# Reading a minibinder's interface with flavoredoxin

Our target is a bacterial flavoredoxin, with this sequence: MPRSLDPLDSLRLLIGGPVCLITTRWRDQTDVMPAIWVTPVSRRPPLVGVAIHPSRHTHDMVRFAEEFAINIPGPDLMAHTHYFGTVSGRDVNKLELSQLPTFKASKVEAPLILHCIAWIECGLEDVLRLGDHSFFVGRVVAVQVEKEAFDETWLLENAAYRPLHYLGGDHYAVLERRLQAQLRTDAEGTIQLGESPEERERRMEEEARERERRQREGQE

Our starting design is a minibinder of 64 residues: MVDLTPEEYKKHRKNFRAGMALINEEIEKKGGVSAEELLEYFQTLAALVLEDDMAEKFKAFLNR

Folding the sequences together gives this model.
């Protein structure tokens, strides 16, 4: 029997993707903040959105820099991710204090966090005030991935390269298993109700045996 | 900001992963740590991450 929860609990039920580490640079200052309210918002042009509370240092930094990067951590960065969420960037430079290594982005000035498994580089496209958060719309200008983590989809085979997800409190999770829906379609996307791959394989084997039989008879 | 050769990158990632495993084990053993303790672990690992004997030195640090 379902039980009712507070409407605010809906926010944690909607874990739409991995926890993200938002980095930016304004002049000599860098900042990092974990975010879970991150979503694609457009395919063409490719746009993403990040909700950031105005009290966060990152909120002001992204507005000034007009660019940011989305760094996707794996399990190796769980403790760093949690630390970055508990300490304000207004008081300290969290990247410098933690000495978490970064490398140069391809299109933006924001530093990229080395031990992440994927990186999305964004120019700032727009900012919308939605309730108590600002929704930062990023134009995606570059994407980088670790090959063990992502090739067309998250691969999930190597435990070190599984994206980290936040559940609430001090609890995290990883995606572990990739599943495949196996519905056949034709070139136009129409569902085909025909020969399965297994049926095709059996037919090909029977045809090969028949060819061998004919060859032996013909070579007598 | 770092600029690593492919060999340094592999070593860095291997040792970082091993070091973070030791840190997580220590946190569990203690039933939690303060932000100050955690930061010290991060900084110590960063100082050792490219050393060939990183794991031995880091374990010694944790057992101090």
């Amino acid at each position: 029997m379902p039980r009712s929860l507070d409407p605010l609990d809906s926010l944690r039920l909607l874990i739409g993707g991995p926890v993200c580490l938002i980095t930016t640079r304004w002049r000599d200052q860098t900042d990092v903040m974990p975010a879970i309210w991150v979503t694609p918002v457009s395919r063409r042009p490719p746009l993403v959105g990040v909700a950031i509370h105005p009290s966060r240092h990152t909120h002001d930094m992204v507005r000034f820099a007009e660019e940011f990067a989305i760094n996707i951590p794996g399990p190796d960065l769980m403790a760093h991710t949690h630390y970055f969420g508990t300490v304000s960037g207004r008081d300290v430079n969290k990247l410098e204090l933690s000495q978490l290594p970064t490398f140069k982005a391809s299109k933006v000035e924001a530093p990229l966090i080395l031990h992440c498994i994927a990186w999305i580089e964004c120019g700032l496209e727009d900012v919308l005030r939605l309730g108590d958060h600002s929704f930062f719309v990023g134009r995606v200008v570059a994407v980088q991935v670790e090959k063990e983590a992502f090739d067309e989809t998250w691969l999930l085979e190597n435990a070190a390269y599984r994206p980290l997800h936040y559940l609430g409190g001090d609890h995290y999770a990883v995606l572990e298993r990739r599943l495949q829906a196996q519905l056949r379609t034709d070139a136009e996307g129409t569902i085909q109700l025909g020969e399965s791959p297994e049926e095709r394989e059996r037919r090909m084997e029977e045809e090969a045996r028949e060819r061998e039989r004919r060859q032996r008879e013909g070579q007598e | 900001m770092v600029d690593l050769t492919p060999e340094e990158y592999k070593k860095h990632r291997k040792n970082f992963r091993a070091g973070m495993a030791l840190i997580n084990e220590e946190i569990e053993k203690k039933g939690g740590v303060s932000a100050e303790e955690l930061l010290e672990y991060f900084q110590t690992l960063a100082a050792l991450v490219l050393e060939d004997d990183m794991a031995e030195k880091f374990k010694a640090f944790l057992n101090r």

Let us look at where they meet. The binder's N-terminal loop lies along target P101 to K104. Its first helix sets F16 among target D76, L77, H80, L100 and H115, while binder R13 forms a salt bridge with target E146. Its second helix lays L39 and F42 across a helical patch of the target that includes A79, Y83 and L97.

Every structure I describe, and every conclusion I draw about binding, is computed rather than measured. We compare each mutant with its parent, the best design up to that point.

## Y9R+H12E

We begin in the first helix with Y9R+H12E, which is computed to be favorable. Binder Y9 rests against target L114 and hydrogen bonds to target E146, whereas R9 finds no lasting partner here. E12 keeps the histidine's hydrogen bond to target H115 but gives up its packing. Elsewhere, binder R17 gains a salt bridge with target D76, while binder V2 loses its contacts. The bridge may help, but these changes do not clearly explain the gain. We carry both mutations forward.

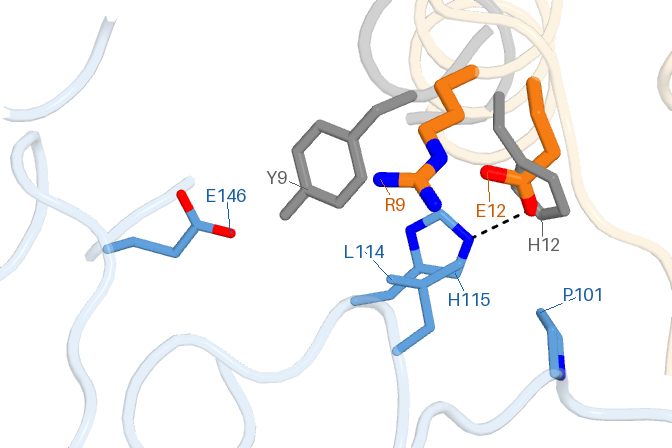
Y9R+H12E beside target P101, L114, H115 and E146, with old side chains in gray, new ones in orange and target residues in blue. Each close-up shows one of several predicted models, with close polar atoms joined by dashes; the text follows the consensus of the predictions, so the two can differ.

## A35K

A35K, in the second helix, is computed to be neutral. The alanine sits against target Y83, while the longer lysine reaches the backbone of target T86 and makes a hydrogen bond. That appears to be an even trade, and the parent stays.

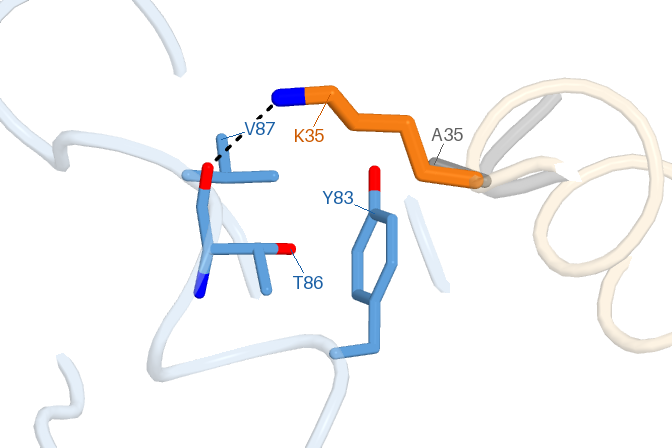
A35K with target Y83, T86 and V87.

## M1Q

At the N-terminus, M1Q is computed to make no appreciable difference. The parent's methionine only grazes target T102 and F103, and the glutamine settles against nothing. There seems to be little to lose here, and we keep the parent.

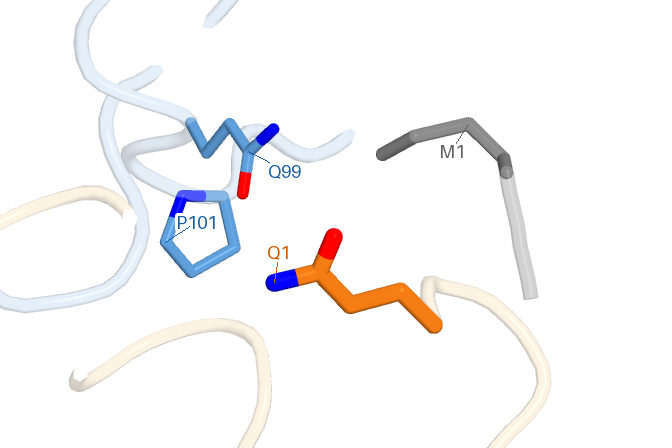
M1Q near target Q99 and P101, with the old binder overlaid on the new pose.

## F16H+A35K

The pair F16H+A35K is computed to be unfavorable. Binder F16 nestles among target L77, H80, L100 and H115. Histidine keeps only H115 from that group and hydrogen bonds to target D76, while binder R17 loses its salt bridge to that aspartate. K35 again reaches target T86. Since A35K alone is neutral, the cost probably lies with F16H: a smaller, more polar ring is a poorer partner for the target's leucines.

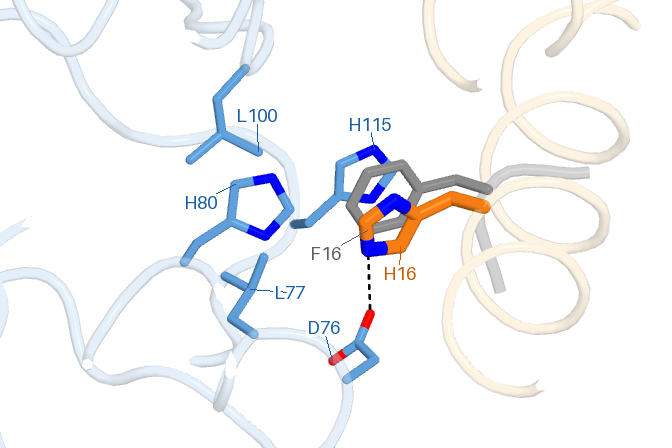
F16H among target D76, L77, H80, L100 and H115.

## L39R

For L39R, in the second helix, the computed result is unfavorable. Leucine lies against target Y83, L97 and S98, and arginine retains Y83 and L97. With the contacts so similar, I suspect the chemistry: arginine brings a charged, flexible side chain to a largely nonpolar patch.

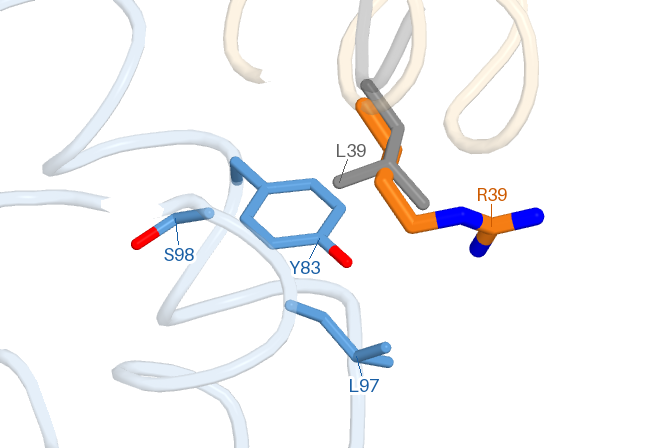
L39R against target Y83, L97 and S98.

## E12M+A35S+L39I+F42M

Now take E12M+A35S+L39I+F42M, which is computed to be strongly unfavorable. M12 exchanges the hydrogen bond to target H115 for packing against target L114. On the second helix, S35 only brushes target Y83, I39 loses target S98, and M42 loses both of those partners of the original phenylalanine. Thinner packing around the target's tyrosine is a plausible cause, though we cannot single out one mutation.

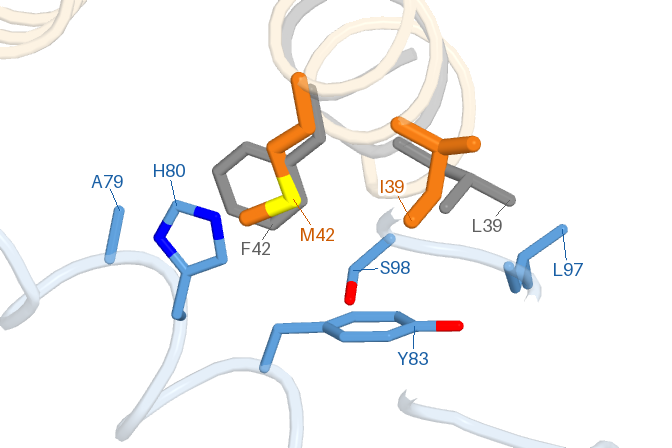
L39I+F42M with target A79, H80, Y83, L97 and S98.

## E12Q+N24F+L38M+L39Y

The mutant E12Q+N24F+L38M+L39Y is computed to be highly unfavorable. It cannot be placed reliably on the target, so we have only the parent's contacts to reason from. There, E12 bonds to target H115, N24 skims target M78 and A79, and both leucines meet target Y83. The added aromatic bulk may be hard to accommodate, but that is conjecture.

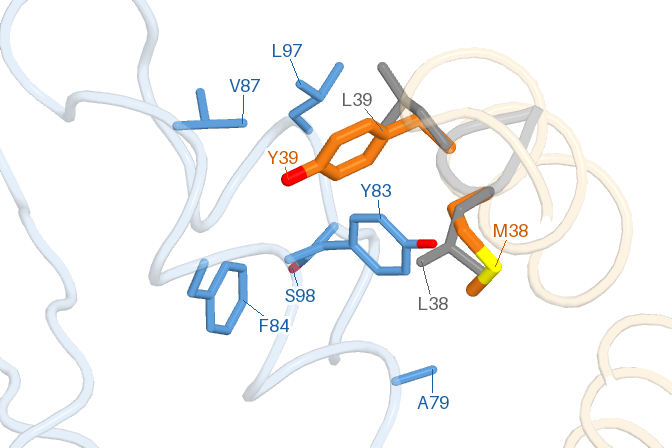
L38M+L39Y near target A79, Y83, L97 and S98.

## M1A+E12I+R13M+L39M

Together, M1A+E12I+R13M+L39M are computed to be unfavorable. M39 keeps the leucine's partners, and A1 gives up only faint contacts. The larger changes are in the first helix, where I12 cannot hydrogen bond to target H115 and M13 cannot form the salt bridge with target E146. Losing these polar interactions is a reasonable explanation, although neither mutation is tested alone.

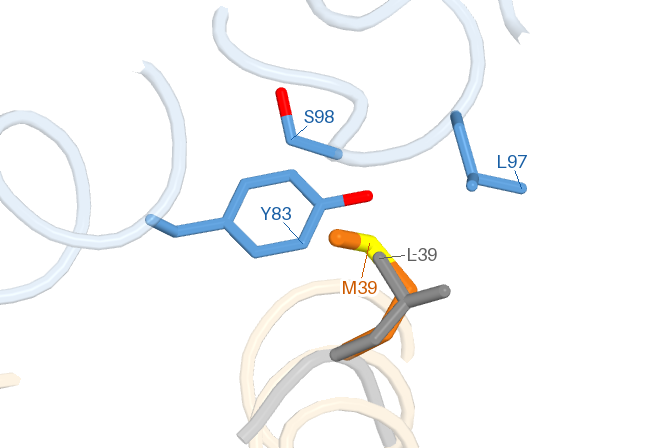
L39M beside target Y83, L97 and S98.

## R13K+R17K+A35K+L39W

R13K+R17K+A35K+L39W is computed to be unfavorable by a wide margin, and no dependable pose emerges. In the parent, binder R13 and R17 pair with target E146 and D76. Lysine preserves their charge but lacks arginine's flat hydrogen-bonding group, and tryptophan needs much more room than leucine beside target Y83 and L97. Either effect could contribute; A35K, remember, is neutral alone.

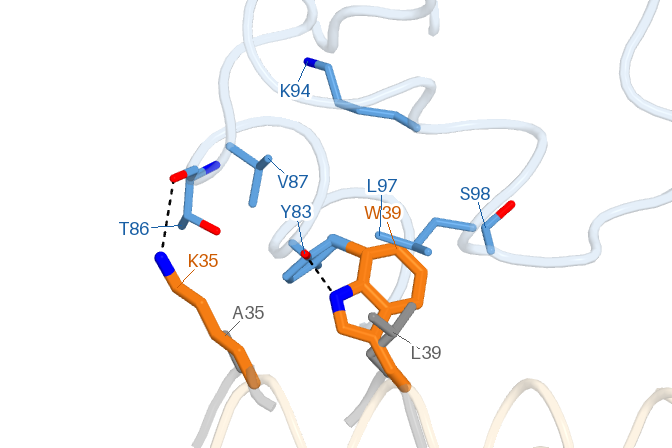
A35K+L39W near target Y83, T86, L97 and S98.

## L50K

L50K, in the loop after the second helix, is computed to be favorable. Neither side chain makes a persistent contact with the target, so local contacts do not explain it. Farther away, binder V2 regains its packing against target P101 and its backbone hydrogen bond with target T102, binder M1 reaches target P111, and binder E12 releases target H115. Lysine may simply suit a position away from the interface. This mutant becomes the parent.

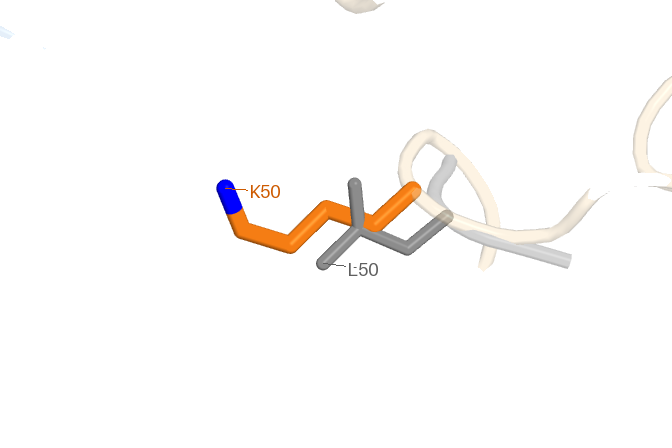
L50K, with no target residue near enough to be drawn.

## R13V+F16T+L38M+F42Q

The computed effect of R13V+F16T+L38M+F42Q is sharply unfavorable, leaving no trustworthy pose. In our new parent, R13 bonds to the backbone of target L114, H115 and C116 as well as pairing with target E146. Binder F16 and F42 both meet target H80, and binder L38 meets target A79. Removing the arginine and both rings probably undermines the two helices' grip at once.

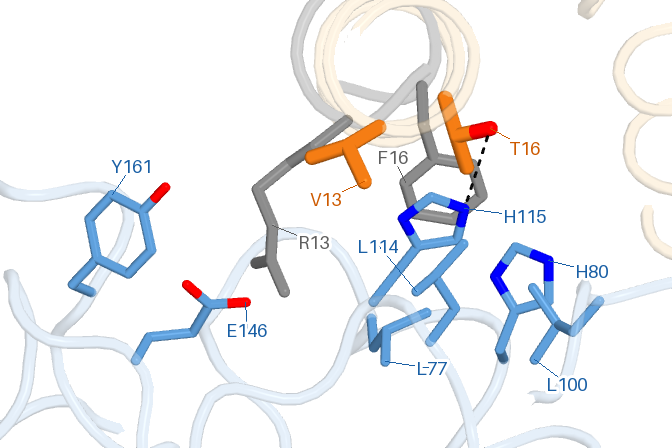
R13V+F16T with target L77, H80, L100, H115 and E146.

## R13M+L39N+F42L+A46K

With R13M+L39N+F42L+A46K, the outcome is computed to be very unfavorable, and the binder's placement is uncertain. Methionine cannot reproduce the polar bonds of R13. Asparagine and leucine offer less nonpolar surface than L39 and F42 present to target Y83, and lysine replaces a small alanine beside target Q99. Any of these could matter.

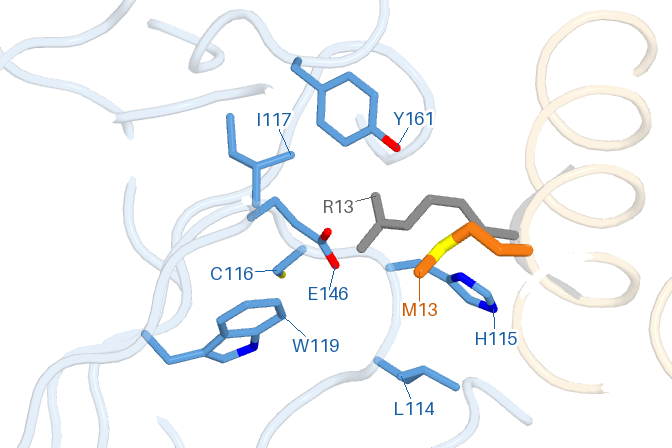
R13M near target L114, H115, C116, E146 and Y161.

## L4R+F16L+L38Y+L39M

Next, L4R+F16L+L38Y+L39M is computed to be strongly unfavorable, with no reliable model of its contacts. In the parent, L4 only grazes target L114, whereas F16, L38 and L39 all sit against the target. Leucine may underfill the site of F16, or tyrosine may crowd target A79, but we cannot separate the four effects.

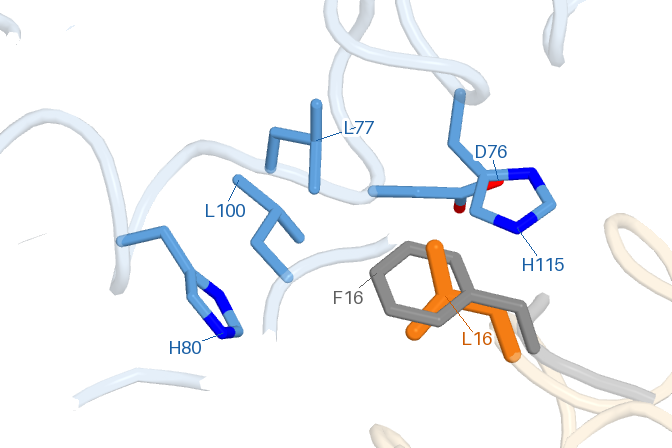
F16L among target D76, L77, H80, L100 and H115.

## M1Q+N24Y+A35K+D53N

Now take M1Q+N24Y+A35K+D53N, which is computed to be favorable. In the first helix, N24 scarcely reaches target M78 and A79. Y24 lies against both and hydrogen bonds to the backbone of target P75, D76, M78 and A79. K35 bonds to the backbone of target T86, Q1 rests along target T102 to K104, and position 53 stays off the interface.

Tyrosine is an attractive explanation, since its ring can pack while carrying a hydroxyl out to the target's backbone, and M1Q and A35K are each neutral on an earlier parent. Still, no mutant isolates it. All four mutations go forward.

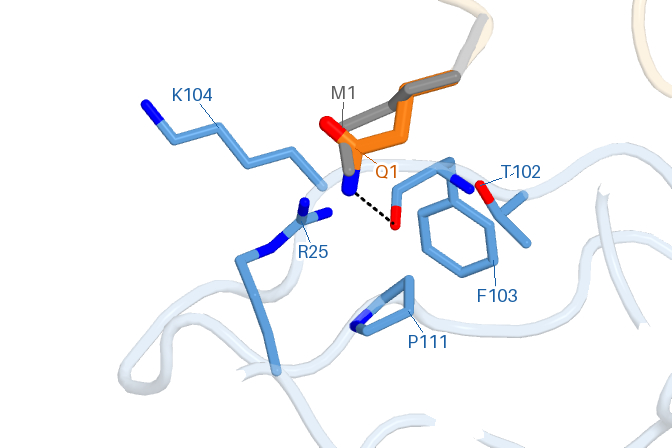
M1Q with target R25, T102, F103, K104 and P111.

## L38F

The single mutation L38F is computed to be highly unfavorable. Leucine, on the second helix, touches target Y83; phenylalanine keeps that contact and adds target A79. The contacts alone do not account for so large a loss. Perhaps the rigid ring fits poorly between the helix and the target.

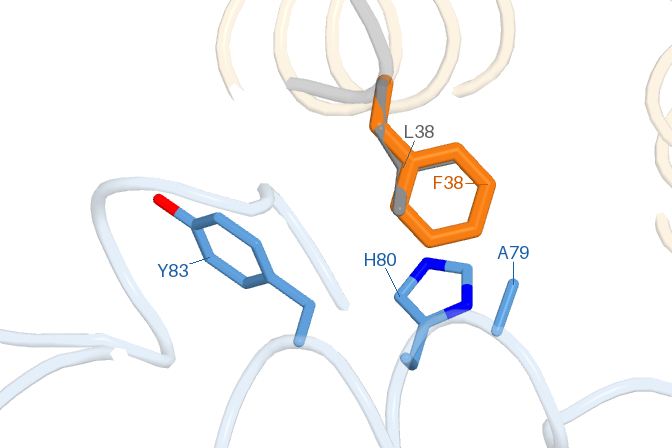
L38F beside target A79, H80 and Y83.

## A18K

In the first helix, A18K is computed to be neutral. Neither alanine nor lysine engages the target in any sustained way, and the parent stays. So a lysine away from the interface does not automatically repeat the benefit of L50K.

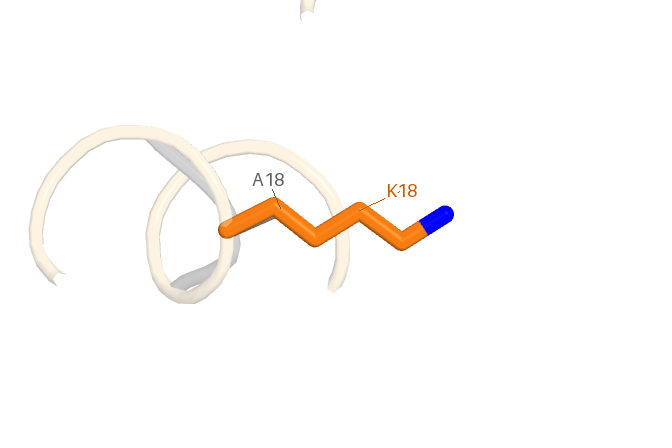
A18K, with no target residue close enough to show.

## Y24V+F42N

Y24V+F42N is computed to be severely unfavorable, and its pose is unresolved. Valine has neither the reach nor the hydroxyl that Y24 brings to the target's backbone, while asparagine replaces the ring lying against target A79, H80 and Y83. Both helices probably lose support, in proportions we cannot tell.

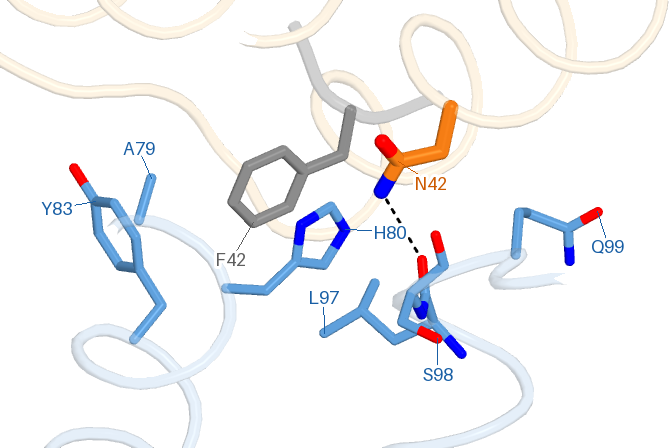
F42N near target A79, H80, Y83 and L97.

## R9T

Back in the first helix, R9T is computed to be unfavorable. R9 has no lasting partner when first introduced, but in this parent it lies against target F103 and L114 and forms a salt bridge with target E146. The short, uncharged threonine merely brushes L114, and binder R13 also loses contact with target Y161. Reach and charge both seem useful here, and we keep arginine.

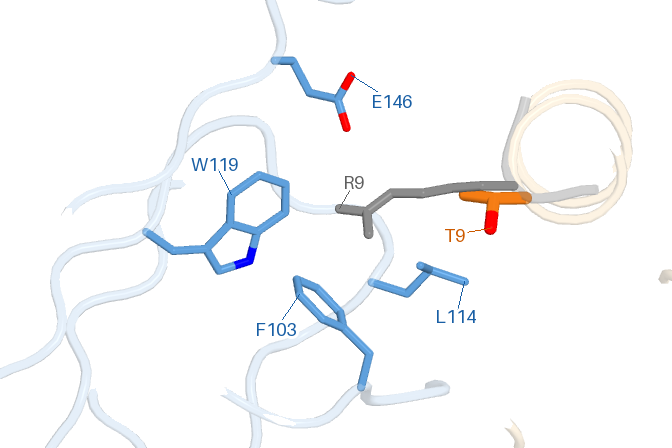
R9T with target F103, L114, W119 and E146.

## Y9R+H12E+L50K+M1Q+N24Y+A35K+D53N

Our best design carries these seven mutations and is computed to be far more favorable than the start, with a confidently predicted interface.

Here is its sequence: QVDLTPEERKKERKNFRAGMALIYEEIEKKGGVSKEELLEYFQTLAALVKEDNMAEKFKAFLNR

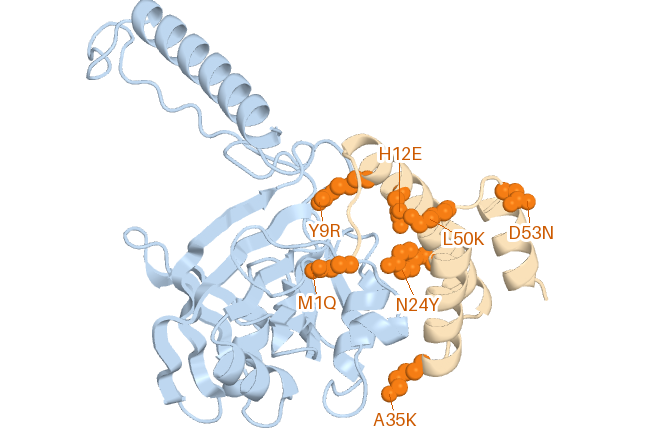
The whole final complex, with the target in pale blue, the binder in pale orange and side chains that differ from the start as orange spheres.

So what does this target want from a binder? On the first helix, the predictions favor arginines at 9 and 13 facing target E146, with R13 also bonding to the target's backbone. They favor phenylalanine at 16, against target L77, H80 and L100. The best design also keeps R17 beside target D76 and places a tyrosine at 24, within reach of the backbone around target M78.

On the second helix, the predictions favor leucines at 38 and 39 and phenylalanine at 42, covering target Y83 and its neighbors. Binder positions 1, 18 and 35 tolerate the polar replacements tried singly, and lysine is preferred to leucine at 50.

What they disfavor is a polar ring at 16, a short side chain like threonine at 9, a positive charge at 39, an aromatic ring at 38, and every tested combination that removes R13 or F42. For better predicted binding, keep the nonpolar center closely fitted and surround it with polar side chains long enough to reach their partners.